# Editing a minibinder against a Maritimibacter protein

Our target is a DUF4259 domain-containing protein from Maritimibacter.

Target sequence: MGASGANLFEDDASMDWLEGYRASGAGAVASALDTAAGTPVTDYLDMDQGAAARAAAEVVAVAHGAFPSGMSQDRLDLLNAHGSDVRAMDSIKSRATSALDRLISENSELHEVWMDSDAQSDWVAAMNDLRRRLG

Starting binder: SIFMNRRARKLLKRLVEVVIRKGLAGSLSEREVRRRLRRAVVRLKEENPGLSDEEIIEILIERAERGEDMSPYLQ

The structures and binding effects I describe are all computed, and it would take experiments to confirm them.

## Helix 2 and the N-terminal loop

We begin with R38L. In the binder's helix 2, R38 hydrogen-bonds to the target's Y44, rests against E109 and V113, and forms salt bridges with E109 and E112. For this mutant, predicted binding deteriorates. The binder no longer finds a reliable placement, probably because leucine can supply neither the charge nor the hydrogen bond. The starting design remains the running best.

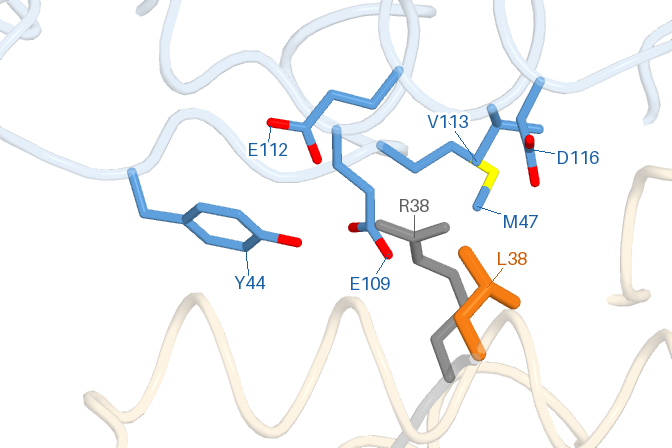
R38L with the old side chain in gray, the new one in orange, and target residues including Y44, E109 and E112 in blue. Dashes in these pictures mark polar contacts in a single prediction; a bond that most other predictions lack is treated as absent in the text.

Next is I2L, in the binder's N-terminal loop, where I2 lies against the target's V113, W114 and S117. Predicted affinity stays about the same. Leucine keeps W114 and S117 but lets go of V113. Contacts shift elsewhere too, with binder R31 gaining a hydrogen bond to target N107, so gains and losses may cancel. We keep isoleucine.

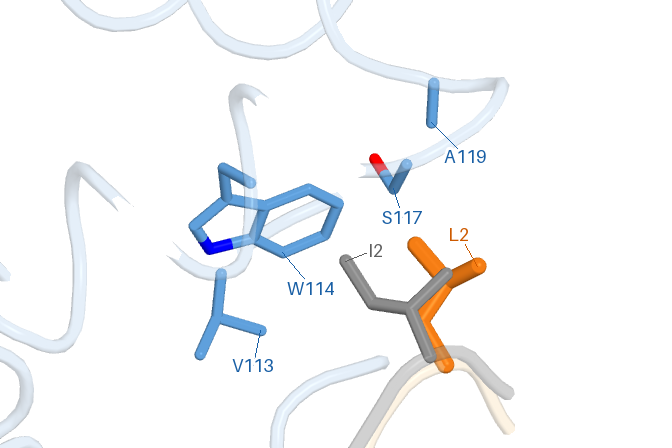
I2L beside target residues V113, W114 and S117.

Now take N5K, at a loop residue that only grazes the target's D12. The computed strength of binding grows a great deal, and this mutant becomes the running best. K5 itself still only grazes D12, but its neighbours adjust. Binder F3 reaches target E10, and binder R6 gains a backbone hydrogen bond with D12 and a salt bridge with D48, although some packing is lost elsewhere. Extra positive charge plausibly suits this acidic surface even without a direct partner.

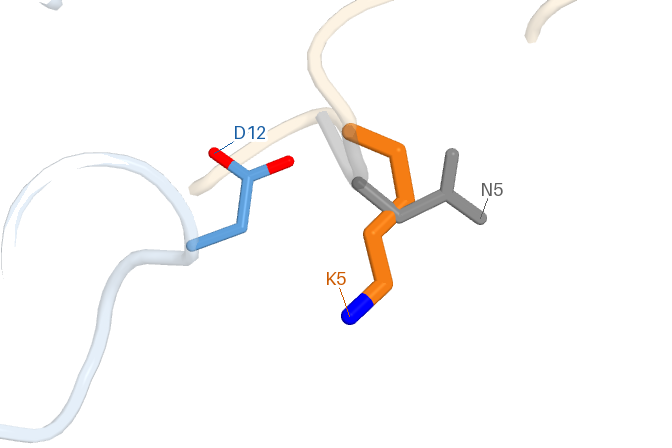
N5K near target residue D12.

What about F3N? The binder's F3 nestles among the target's E10, D11, M47, L110, V113 and W114. With asparagine in place, the binder is predicted to fall far short of the running best. No dependable bound arrangement emerges. I infer that a small polar side chain cannot replace a ring in this largely hydrophobic pocket, and F3 stays.

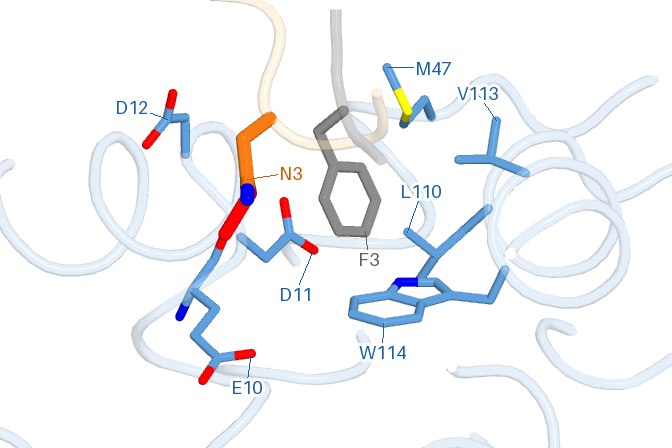
F3N among target residues including M47, L110, V113 and W114.

In helix 2, R31Y changes an arginine that leans on the target's E112 and pairs with D116. The prediction is that R31Y strengthens binding, so we carry it forward. Tyrosine keeps the contact with E112, while binder R39 takes up a salt bridge with D116. The ring may be enough here because another arginine can look after the charge.

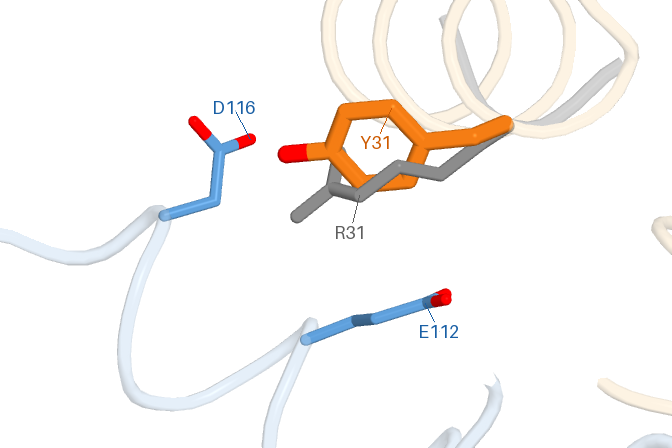
R31Y with target residues E112 and D116.

At the tip of the binder, S1I replaces a serine that just brushes the target's E10. If we make this edit, the target is expected to find the binder a looser partner. I1 settles onto target W114 and S117, while binder I2 loses those residues and V113 as well. The new side chain seems to compete with its neighbour for the same patch, so we keep serine.

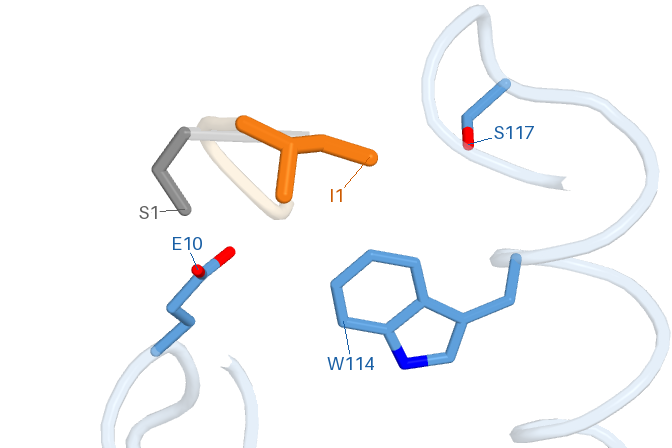
S1I with target residues E10, W114 and S117.

I2L now comes up in a binder carrying K5 and Y31, with I2 still against the target's V113, W114 and S117. Modelled binding deteriorates sharply. Leucine again gives up V113, and this time binder F3 also loses target L110. Perhaps the change in branching disturbs the neighbouring ring, at a cost that depends on the rest of the binder. I2 stays.

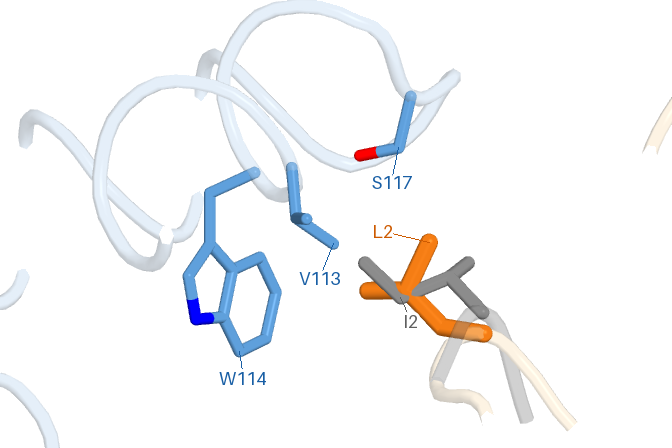
I2L against target residues V113, W114 and S117.

## The middle of helix 2

Consider R34Y. In the running best, R34 touches and hydrogen-bonds to the target's Y44 and forms a salt bridge with E112. Predicted affinity goes up. Y34 gives up that salt bridge, but lies against Y44 and E109 and hydrogen-bonds to E109. Tyrosine likely fits because it offers a ring to an aromatic neighbour and a hydroxyl to an acidic one. This edit joins N5K and R31Y in the running best.

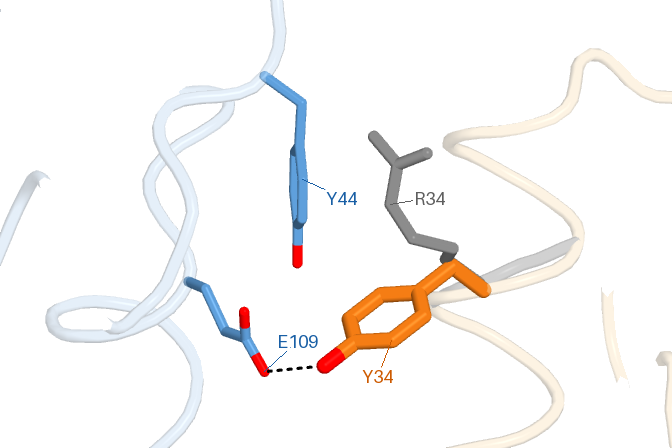
R34Y with target residues Y44 and E109, the old binder superimposed on the new pose.

One step along is R35H, where the binder's arginine hydrogen-bonds to the target's N107 and lies against E112 in a salt bridge. The computed strength of binding shrinks greatly. Histidine keeps only the packing against E112. Meanwhile binder R38 turns to target D116, abandoning its polar bonds with Y44, E109 and E112. A shorter, mostly neutral side chain apparently unsettles the surrounding network, and we retain R35.

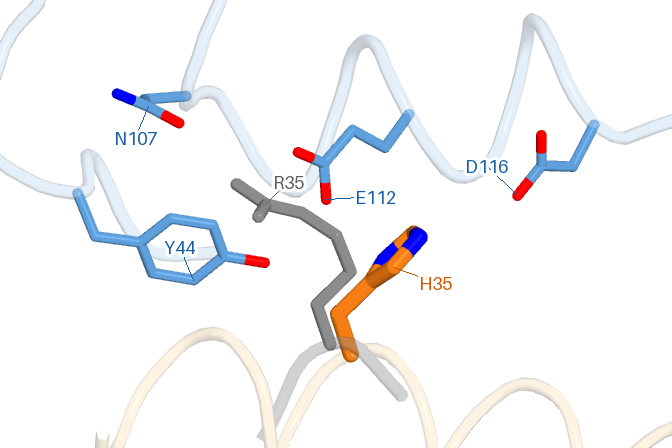
R35H with target residues Y44, N107, E112 and D116.

## Where the loop meets helix 1

M4Y changes a binder loop residue that has only a glancing contact with the target's D12. With tyrosine in place, the binder is predicted to underperform the running best by a wide margin. Y4 merely skims target D12, M47 and V113, while binder I2 loses V113 and binder F3 loses M47 and L110. The bulky ring probably pushes the loop out of its seat and offers little in return. M4 stays.

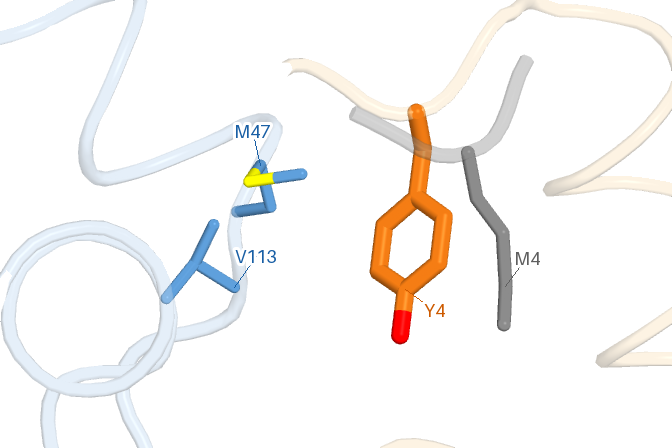
M4Y near target residues M47 and V113.

In helix 1 we have R9V. The binder's R9 forms salt bridges with the target's D12 and D48 and rests on M47. I expect from the calculation that R9V weakens binding severely. The binder docks differently, with V9 against target Y44 and E109. That suggests the arginine's salt bridges help set the binder's orientation, and we keep it.

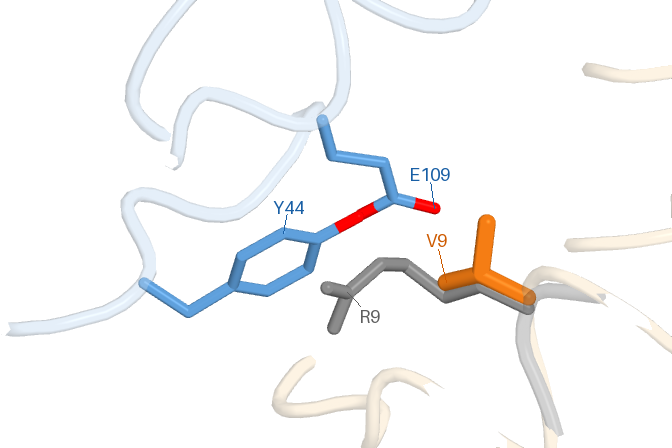
R9V with target residues Y44 and E109, the old binder overlaid on the new pose.

Nearby is R6K. The binder's R6 has a backbone hydrogen bond with the target's D12 and salt bridges with D16 and D48. If lysine goes in, the target is predicted to find an essentially unchanged partner. K6 holds on to D12 and D16 but loses D48. That bridge may be dispensable because binder R9 also pairs with D48. The running best keeps R6.

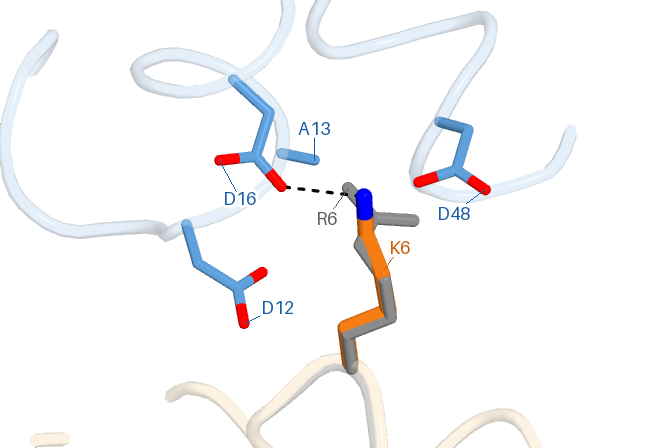
R6K with target residues D12, D16 and D48.

## The charged faces of the helices

R39K makes the same exchange in helix 2, where the binder's R39 pairs with the target's D116. For this mutant, modelled binding deteriorates. Lysine hardly reaches D116, and the salt bridge is gone. Arginine's longer reach and broader charged group probably matter here, so we leave it in place.

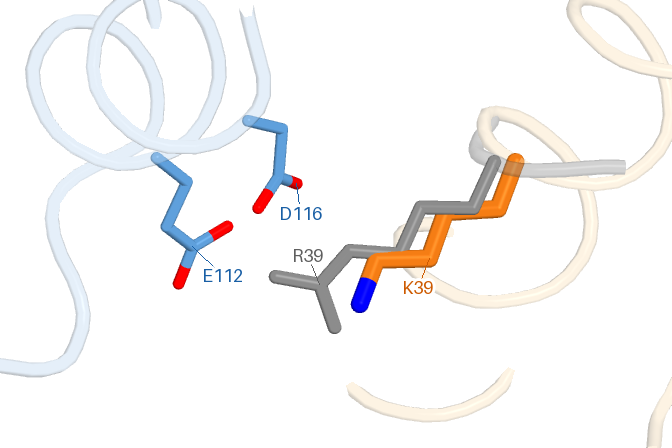
R39K with target residues E112 and D116.

R9Y puts a ring in place of the binder arginine that engages the target's D12, D48 and M47. Predicted affinity goes down steeply. The binder again adopts a different pose, with Y9 against target E112 and V113, hydrogen-bonding to D116 and to the backbone of E112. Small valine and large tyrosine fare alike, which points to the lost charge more than to size. R9 stays.

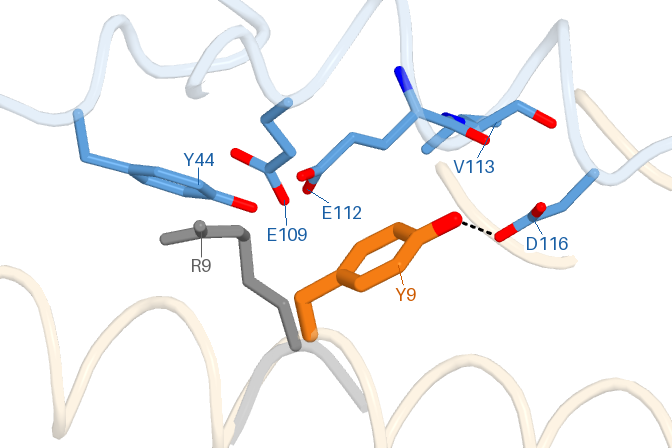
R9Y with target residues including E112, V113 and D116, the old binder superimposed on the new pose.

Now R38S, at the binder arginine that hydrogen-bonds to the target's Y44, bridges to E109 and E112, and touches V113. The computed strength of binding shrinks drastically. As with leucine, the complex cannot be placed with confidence. Neither a greasy side chain nor a small polar one substitutes, so this site probably needs arginine's combination of length and charge. We keep R38.

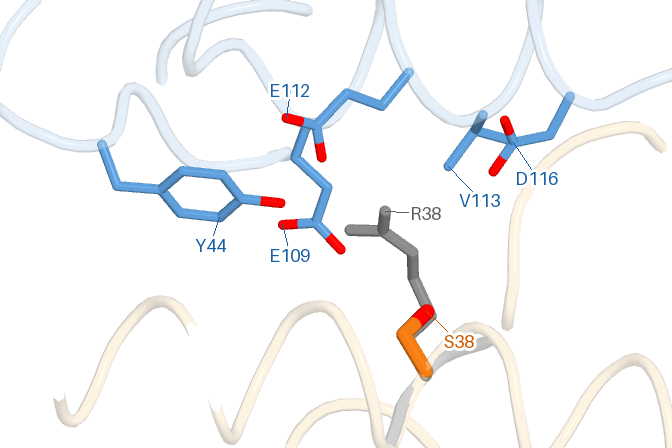
R38S with target residues including Y44, E109 and E112, the mutant overlaid on the earlier design's pose.

## The N-terminal loop and helix 1

Here is I2L with Y34 also present, and with binder I2 resting on the target's V113, W114 and S117. The mutant is predicted to underperform the running best. Yet leucine keeps all of those partners, so the contacts do not explain the result, and losing V113 cannot be the whole story for this edit. Isoleucine stays.

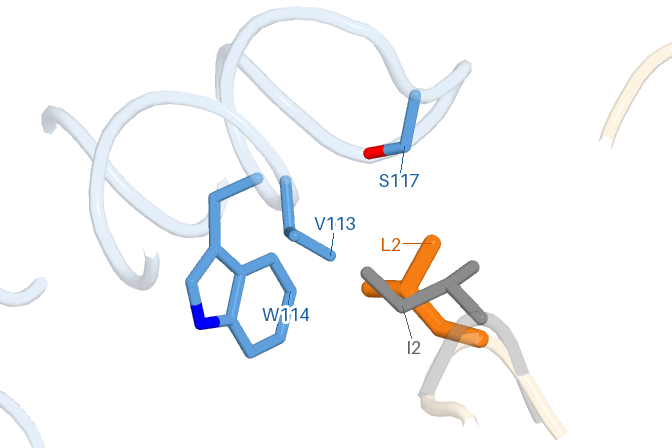
I2L alongside target residues V113, W114 and S117.

F3W enlarges the binder ring that sits among the target's E10, D11, M47, L110, V113 and W114. The expectation is that F3W weakens binding. Tryptophan touches the same residues, so the contacts give no clear cause. It costs less than asparagine did, and my guess is that the pocket favors a ring but fits the smaller one better. We retain F3.

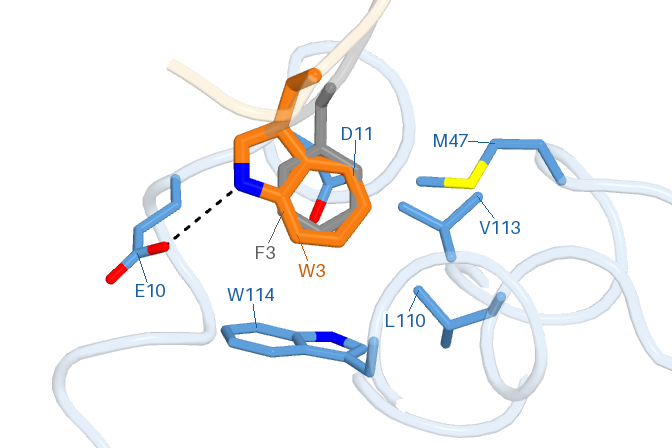
F3W among target residues including M47, L110, V113 and W114.

In helix 1, K13R changes a binder lysine that scarcely meets the target's D46. If arginine goes in, the target is expected to find much the same partner. R13 makes no lasting contact with the target, so this is probably an edge position where either positive residue serves. The running best keeps K13.

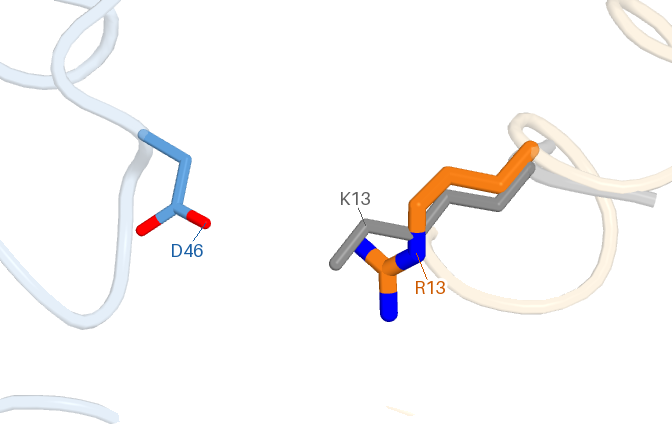
K13R near target residue D46.

## The whole interface

The best design overall carries N5K, R31Y and R34Y. It is predicted to bind far better than the starting binder, and its interface is modelled with confidence.

Final binder: SIFMKRRARKLLKRLVEVVIRKGLAGSLSEYEVYRRLRRAVVRLKEENPGLSDEEIIEILIERAERGEDMSPYLQ

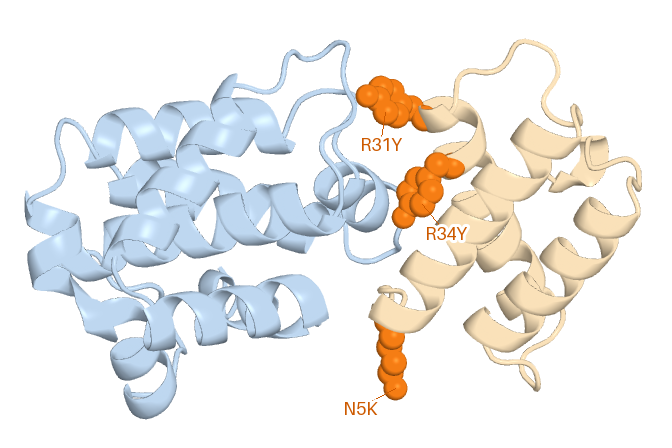
The final complex, with the target in pale blue, the binder in pale orange, and the side chains changed by N5K, R31Y and R34Y as orange spheres.

So what does this target want? At its hydrophobic patch, around M47, L110, V113 and W114, the predictions favor a binder loop with isoleucine at position 2 and phenylalanine at 3. They also favor lysine at 5, near the acidic D12, although it makes little direct contact.

Along the helices, they favor positive side chains that reach the target's carboxylates. Binder R9 pairs with target D12 and D48, R35 with E112, R38 with E109 and E112, and R39 with D116. Position 6 accepts lysine or arginine. At binder positions 31 and 34, however, tyrosine is preferred to arginine. In the final model, Y31 lies against the target's D43 and Y44, and Y34 against Y44 and E109.

The predictions argue against removing the charge at binder positions 9, 35 or 38, or shortening R39 to lysine. They also discourage reshaping I2 or F3, and crowding that pair with larger side chains at positions 1 or 4.